# Antibody Fv design against a Paenibacillaceae NERD domain-containing protein

Target, the NERD domain-containing protein (possibly a single domain of it): MERLADWLKRELKLDTVRFVERQTHGHLLRGNVQGRDIDLLVISSGHVWVKHPAARSWSTTGIYVPERVGF

Starting Fv, with VH and VL each numbered sequentially: VH: QVQLVQSGAEVKKPGASVKVSCKASGYTSPSFPLSWVRQAPGQGIEWMGWIRLSDGDTNYAQKVQGRVTMTTDRSTSTAYMDLRSLRSDDTAVYYCARPTLDLLLLLDGGYGMYVWGQGTTVTVSS VL: DVVMTQSPLSLPVTLGQPASISCRSSQSLDQGDGLAQLNWFQQRPGQSPRRLIYKTSDRDSGVPDRFSGSGSGTDFTLKISRVEAEDVGFYYCMQDTERSYTFGGGTKVEIK

A model of the two together, with the target as the first chain:
């Protein structure tokens, strides 16, 4: 999880990020980018989904975590 | 307004290689992957792979695995697709395509646009 | 790889009438919240493709509201409520929820 959070922080230029929990379909993280709170879900394919915390649905990014990082 | 401009048409013999370029104008986030696809005459669209411009990570379609190399030159905002051991069934129009997203736009409920290059015709014949 | 199957392969339509294109995936595209992430592209004769729909039902910028997408799981639909002459061309579904992207085989829309 530390490697995943570190990769997401660097790749997405997040100010902060932390692992929250394993969900059924992926890893939930929370962070901040330019003063904006962000939820991230990394699903089993490595695909990164995002939303602001108050949103009801996820948006896909088209960003895939490298397999070498682990997800 | 992002545009993708591809290199010109190529005529090749079987067994040769071709390298197609795709230069981006305007800013796009390097974290979003750029895909290469192809379309044989009278056929549908076939995905060949993608490359992430930020770190050069790639994922290739099984059908072309071992024959394709995708690279990027960050200094010129140019992506390349090199296809080797060409066969006549590689005759196609080759496109680069990518989303024009950024993370803040997604958080605001946007999704940007999806842009395609103009296409590069590669003809493989004896 | 996820196989995407479109039907029909050819769709002759009368101007002003509705058109409907089906796309079926070999496995569920639902992930997490039950949301399916399916794209639809249009390719007019002699042109590069352009995206019409993302996230199953969201229209890209500049896409007329006569285009709508729906579906979930393995079954997805693109509808044109009133076909116009400029809608002639090929339509492709595409999934990018998996690391390896796949396109449907295409549907030719033509005016009869």
């Amino acid at each position: 999880m530390e490697r995943l959070a570190d990769w997401l922080k660097r790749e997405l230029k997040l100010d902060t990020v932390r692992f929250v929990e394993r969900q059924t379909h992926g890893h939930l993280l929370r962070g901040n980018v330019q003063g904006r709170d962000i939820d991230l879900l990394v699903i089993s394919s490595g695909h990164v989904w995002v939303k602001h915390p108050a949103a009801r649905s996820w948006s896909t990014t088209g960003i895939y975590v490298p397999e070498r990082v682990g997800f | 307004q992002v545009q993708l401009v591809q290199s010109g048409a190529e005529v090749k013999k079987p067994g040769a290689s071709v390298k197609v370029s795709c230069k981006a104008s305007g800013y796009t986030s390097p974290s979003f992957p750029l895909s290469w696809v192809r379309q044989a005459p009278g056929q549908g669209i076939e995905w060949m792979g993608w490359i992430r411009l930020s770190d050069g990570d790639t994922n290739y379609a099984q059908k072309v695995q071992g024959r394709v190399t995708m690279t990027t030159d960050r200094s010129t905002s140019t992506a390349y697709m090199d296809l080797r051991s060409l066969r006549s069934d590689d005759t196609a129009v080759y496109y680069c395509a990518r989303p024009t997203l950024d993370l803040l736009l997604l958080l605001d409920g946007g999704y940007g646009m999806y842009v395609w290059g103009q296409g590069t015709t590669v003809t493989v014949s004896s | 790889d996820v196989v995407m199957t479109q039907s029909p392969l050819s769709l002759p339509v009368t101007l002003g009438q509705p058109a409907s294109i089906s796309c079926r995936s070999s496995q569920s595209l639902d992930q997490g919240d039950g949301l399916a992430q399916l794209n639809w592209f249009q390719q007019r004769p002699g042109q590069s493709p352009r995206r019409l729909i993302y996230k199953t039902s969201d229209r890209d910028s500049g896409v007329p509201d006569r285009f709508s997408g729906s579906g979930s799981g393995t079954d997805f639909t693109l509808k044109i409520s009133r076909v116009e002459a400029e809608d002639v061309g090929f339509y492709y579904c595409m999934q990018d929820t998996e690391r390896s992207y796949t396109f449907g085989g295409g549907t030719k829309v033509e005016i009869k």

The structures are computed, and every effect on binding comes from scoring a modelled interface rather than from measurement.

## Variant 1

VH F32->D + VH W50->I + VH Y111->S is predicted to destabilize the complex. In CDR-H1, F32 lies against target T61 and I63, whereas aspartate only grazes I63. In CDR-H2, isoleucine loses the contact W50 makes with target Y64. Y111 in CDR-H3 has little contact to lose, so the likelier cost is taking two aromatic rings off the target's T61 to Y64 loop.

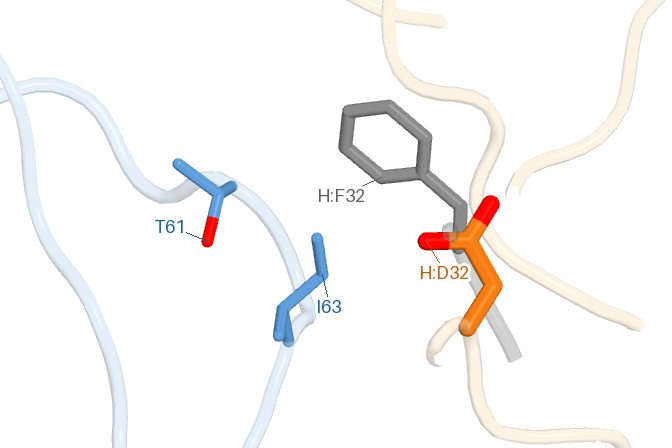
VH F32->D beside target T61 and I63, with the old side chain gray, the new one orange and target residues blue. In every panel, a dashed line is a polar contact in that particular model; the text counts only contacts that most of the models share.

## Variant 2

The prediction for VH P30->N + VH S31->R + VL D33->I is a less stable complex. S31 hydrogen-bonds to target E11 and its backbone. Arginine rests along E11, L12 and K13 without those bonds, and N30 loses proline's light touch on E11. In CDR-L1, I33 extends its contact from target W58 to H25, L41 and W49, but that apparently cannot offset the polar losses.

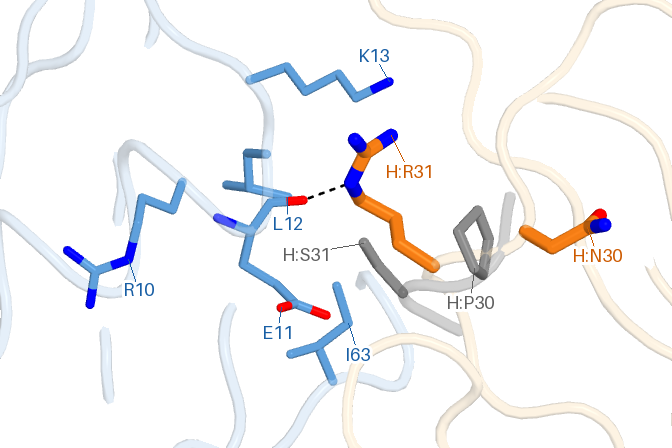
VH S31->R and VH P30->N with target R10 to K13 and I63.

## Variant 3

VH P30->K + VH R52->G + VL R99->G is predicted to destabilize the complex severely. No reliable binding pose emerges. In the baseline, VH R52 lies against target W7 and P66 and bonds to the Y64 backbone. VL R99, in CDR-L3, covers Y64 and bonds to the S45 and V65 backbones. Glycine removes both side chains and makes the loops more flexible, and either effect could matter.

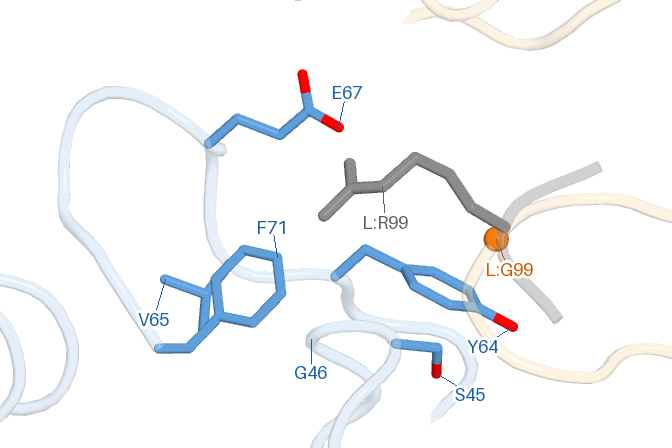
VL R99->G laid onto the earlier pose, near target S45, Y64 and V65.

## Variant 4

VH R52->H + VH Y111->D + VL G32->V is predicted to stabilize the complex, and all three mutations enter the baseline. G32 in CDR-L1 only brushes target H25 and W49, while valine nestles among H25, L41, W49 and W58. VH H52 keeps just the target W7 contact, and VH D111 makes no consistent contact. Filling that largely hydrophobic patch is the most plausible gain, although valine is not tested alone.

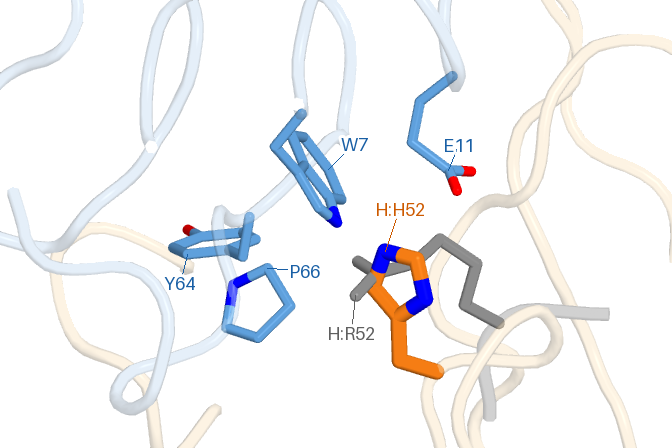
VH R52->H with target W7, E11, Y64 and P66.

## Variant 5

With VH D108->Y + VL V32->L, predicted stability falls sharply. D108 in CDR-H3 forms a salt bridge with target R36. Tyrosine still touches and hydrogen-bonds to R36, but has no charge to pair with it. VL L32 retains target H25, L41 and W58 while losing W49. Either the missing ion pair or a poorer fit of the longer side chain could be responsible.

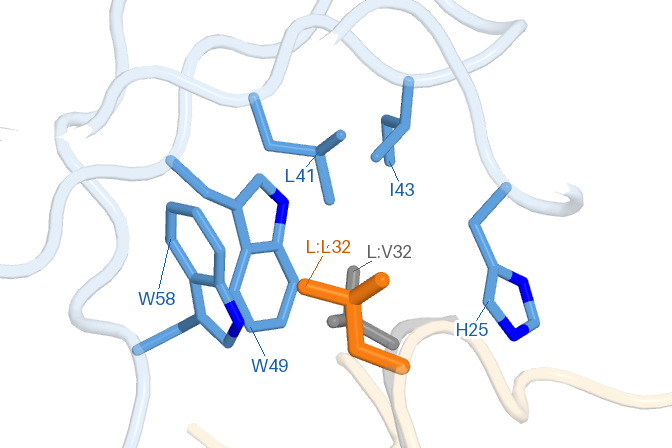
VL V32->L among target H25, L41, I43, W49 and W58.

## Variant 6

VH F32->Y + VL R99->G is predicted to destabilize the complex heavily. The model again cannot place the Fv with confidence. Baseline R99 now forms a salt bridge with target E67 and touches F71, on top of its S45, Y64 and V65 contacts. Both variants without a pose share VL G99, which makes it the main suspect, though VH Y32 also adds a hydroxyl where phenylalanine meets target I63.

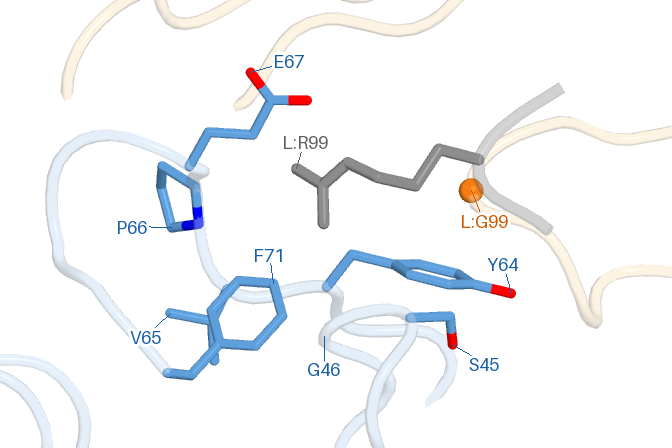
VL R99->G near target S45, Y64, E67 and F71.

## Variant 7

A large predicted destabilization follows VH D55->Y + VL D33->F + VL T97->N. VH Y55 trades a salt bridge with target R68 for hydrogen bonds to W7, R10 and E11. VL F33 gives up aspartate's hydrogen bonds to target H25 and leans on W58, while VL N97 gains a backbone bond to target S45. Losing both aspartates may matter, but VH D57 takes over the R68 bridge, and the contacts do not explain so large a drop.

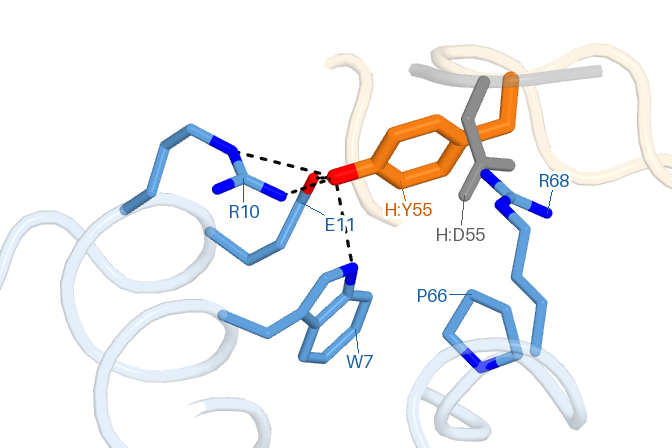
VH D55->Y with target W7, R10, E11, P66 and R68.

## Variant 8

VH L101->F + VL D33->V is predicted to destabilize the complex. In CDR-H3, phenylalanine touches target T61 just as leucine does, so the added bulk finds no new partner. VL V33 exchanges hydrogen bonds to target H25 for nonpolar contact with W49 and W58. This position seems to prefer aspartate's polar chemistry, even beside tryptophans.

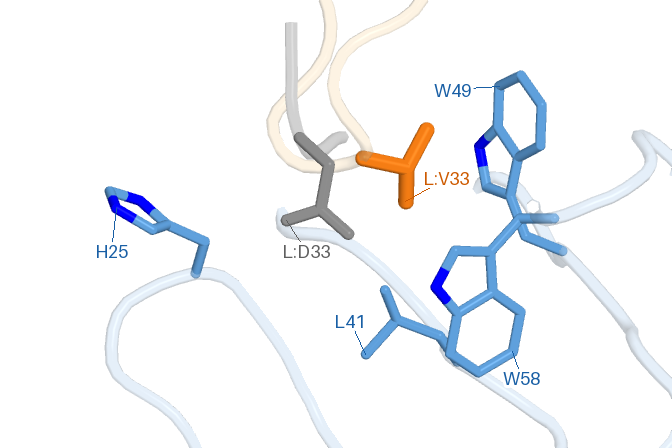
VL D33->V with target H25, L41, W49 and W58.

## Variant 9

The complex is predicted to be less stable with VH P30->F + VH L103->V + VL L35->Q. P30 sits against target E11 and L12, whereas phenylalanine only skims E11. VH V103 keeps target I38 and adds L14. VL Q35 leaves target W49 and scarcely reaches S57, and the VL R99 bridge to target E67 disappears. These scattered losses probably outweigh the gains.

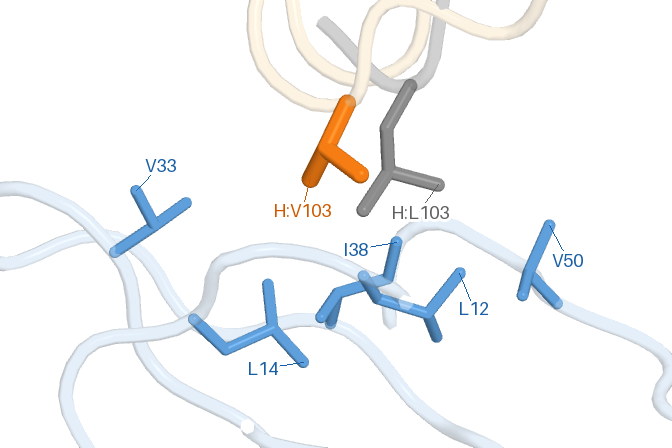
VH L103->V with target L12, L14, V33, I38 and V50.

## Variant 10

VH P33->Q + VL Q31->F + VL L35->V is predicted to stabilize the complex and becomes the baseline. VL Q31 touches target I43 and W49 and makes a backbone bond to H25. Phenylalanine drops that bond but spans L41, I43, W49 and W58, a surface well suited to an aromatic ring. VL V35 moves from target W49 to S57, and VH Q33 replaces proline's contact with target Y64 by a bond to the G62 backbone. The pose shifts and VH D55 loses target R68, so the gain may reflect the whole new arrangement.

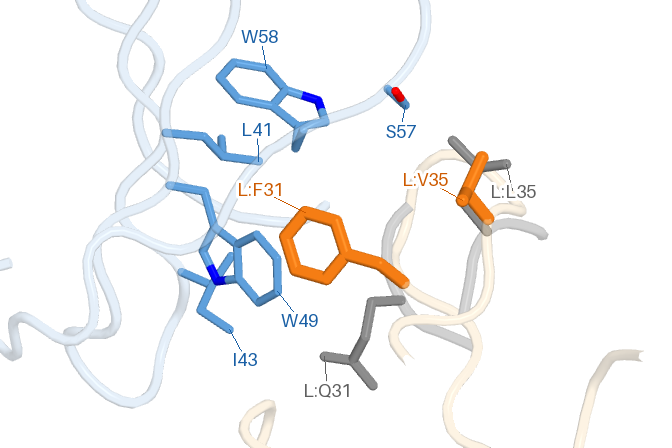
VL Q31->F and VL L35->V with target L41, I43, W49, S57 and W58, the old binder laid onto the new pose.

## Variant 11

Predicted stability rises with VH S29->Y + VL Q37->K, and both mutations are carried forward. S29 in CDR-H1 makes no lasting contact. Tyrosine reaches target K13 and V33 and hydrogen-bonds to the L12 and K13 backbones. VL K37 keeps glutamine's contact with target W49 and bonds to the W58 backbone, replacing VL K55 in that role. Both side chains combine a nonpolar body with a polar tip, which likely suits these exposed stretches of backbone.

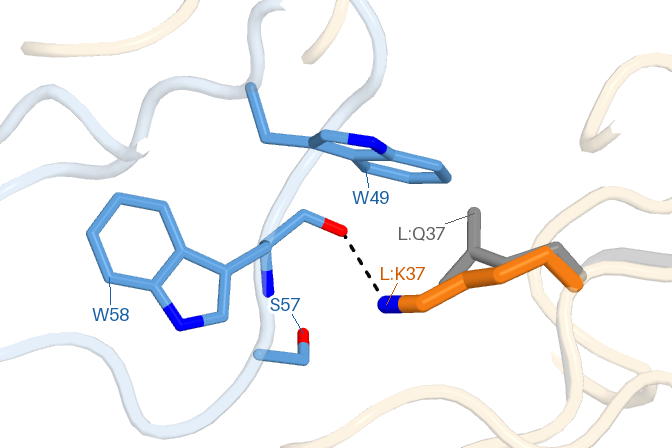
VL Q37->K with target W49, S57 and W58.

## Variant 12

VL D33->T + VL K37->I is predicted to destabilize the complex substantially. In the baseline, both residues hydrogen-bond to the target W58 backbone. T33 touches W49 and W58, and I37 touches H47 and W49, but neither keeps that bond. The pose shifts, and VH Y29 loses its backbone bonds too. The polar contacts at W58 may therefore help position the whole Fv.

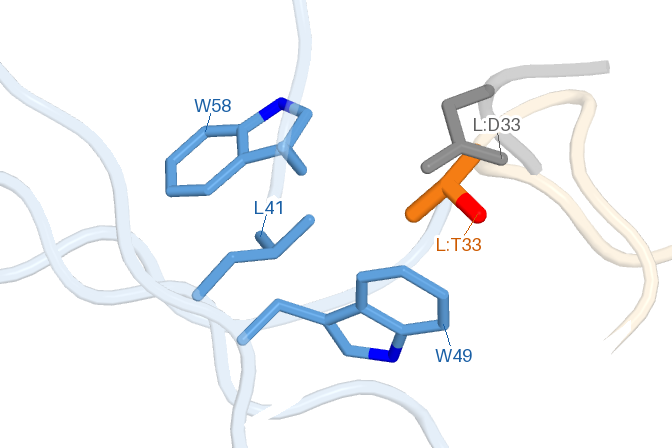
VL D33->T with target L41, W49 and W58, the old binder laid onto the new pose.

## Variant 13

For VH L104->E + VH L106->F + VL Y101->Q, the model predicts destabilization. L104 in CDR-H3 lies against target V33 and Q34, while glutamate leaves V33 and only grazes Q34 and R36. VH F106 adds target I38, V50 and S59 to leucine's K51 and H52, and VL Q101 loses a faint contact with target G62. Since VH Y29 also leaves V33, uncovering that hydrophobic residue may cost more than F106 returns.

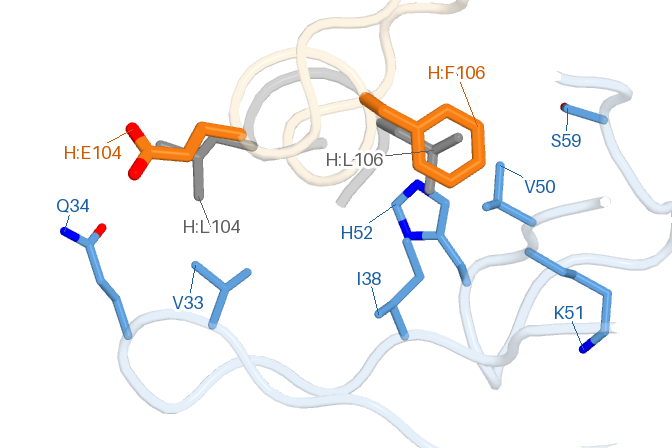
VH L106->F and VH L104->E near target V33, Q34, I38 and V50 to H52.

## Variant 14

VH D111->E + VL R99->W + VL Y101->I lowers the predicted stability of the complex. VH E111 preserves the hydrogen bond that D111 now makes to target S59, and VL I101 gives up only a marginal contact. VL W99, however, rests on target S45 and loses arginine's side-chain contact and backbone bond with Y64. That loss and the broken VH Y29 backbone bonds are the likely causes.

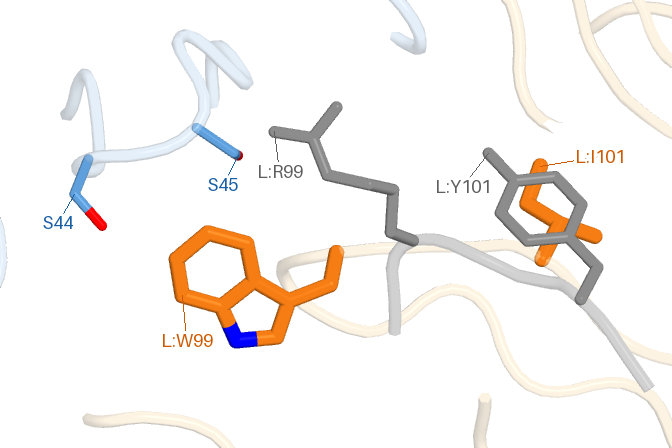
VL R99->W and VL Y101->I near target S44 and S45, the old binder laid onto the new pose.

## Variant 15

VH L103->I + VH L106->K + VL F31->H is predicted to destabilize the complex greatly. VH I103 retains target I38, but VH K106 loses leucine's contacts with target K51 and H52, perhaps through repulsion from K51. The smaller, more polar VL H31 keeps target I43 and W49 while losing L41 and W58. With hydrophobic contacts reduced in both chains, the pose shifts and VH Y29 loses its backbone bonds.

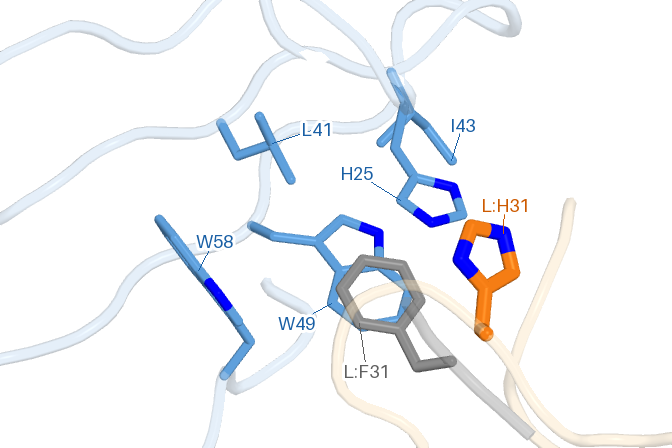
VL F31->H among target H25, L41, I43, W49 and W58.

## Variant 16

VH L101->V + VL E98->L leaves predicted stability essentially unchanged, so the baseline stays. The shorter VH V101 only brushes target V50 and T61, which leucine contacts fully, and VL L98 loses a backbone bond to target Y64. VH L103 picks up V50, which may compensate.

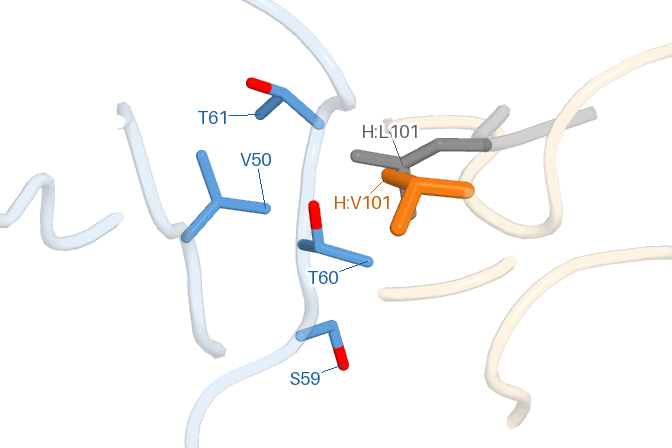
VH L101->V with target V50, S59, T60 and T61.

## Variant 17

VH Y29->H + VL R99->P is predicted to destabilize the complex. Histidine is shorter than tyrosine and keeps none of its contacts with target L12, K13 and V33. VL P99 still touches target Y64, but the backbone bonds to Y64 from VL positions 98 and 99 both vanish. Proline has no amide hydrogen and restricts the loop's shape, which could account for this.

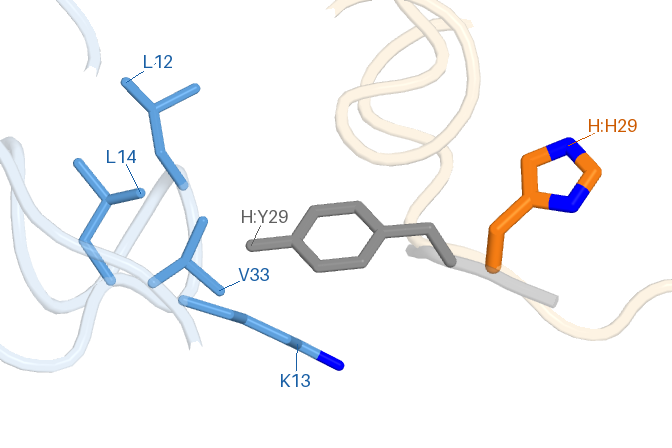
VH Y29->H with target L12, K13, L14 and V33.

## What the predictions favor for this target

The best design is variant 11, which has a confidently modelled interface and is predicted to be far more stable in complex than the starting Fv. It carries VH S29->Y + VH P33->Q + VH R52->H + VH Y111->D + VL Q31->F + VL G32->V + VL L35->V + VL Q37->K.

Final sequence: VH: QVQLVQSGAEVKKPGASVKVSCKASGYTYPSFQLSWVRQAPGQGIEWMGWIHLSDGDTNYAQKVQGRVTMTTDRSTSTAYMDLRSLRSDDTAVYYCARPTLDLLLLLDGGDGMYVWGQGTTVTVSS VL: DVVMTQSPLSLPVTLGQPASISCRSSQSLDFVDGVAKLNWFQQRPGQSPRRLIYKTSDRDSGVPDRFSGSGSGTDFTLKISRVEAEDVGFYYCMQDTERSYTFGGGTKVEIK

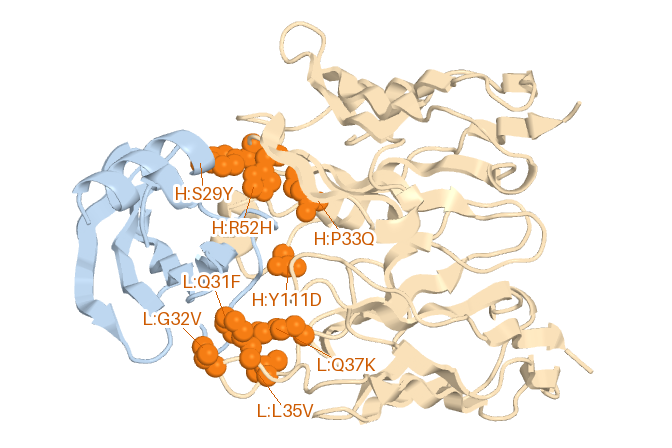
The final complex, with the target pale blue, the binder pale orange and the side chains that differ from the start as orange spheres.

Because the mutations come in groups, preferences at single positions are inferences. The predictions favor covering target L41, I43, W49 and W58 with an aromatic ring at VL 31, with a small hydrophobic valine next door at VL 32. Alongside these, VL D33 and K37 supply hydrogen bonds to the target W58 backbone.

The target loop from T61 to Y64 suits aromatic side chains at VH 32 and 50, hydrogen bonding from VH Q33 and H52, and arginine at VL 99. VH 29 favors tyrosine, which is long enough to reach the target L12 and K13 backbones. In CDR-H3, the predictions favor hydrophobic residues at VH 103, 104 and 106 against target V33, I38, K51 and H52, with VH D108 pairing with target R36.

The changes to avoid are replacing VL D33 or R99, putting charges at VH 32, 104 or 106, and trading polar contacts at VL K37 or VH D108 for uncharged bulk. Extra contacts alone do not reliably improve predicted stability.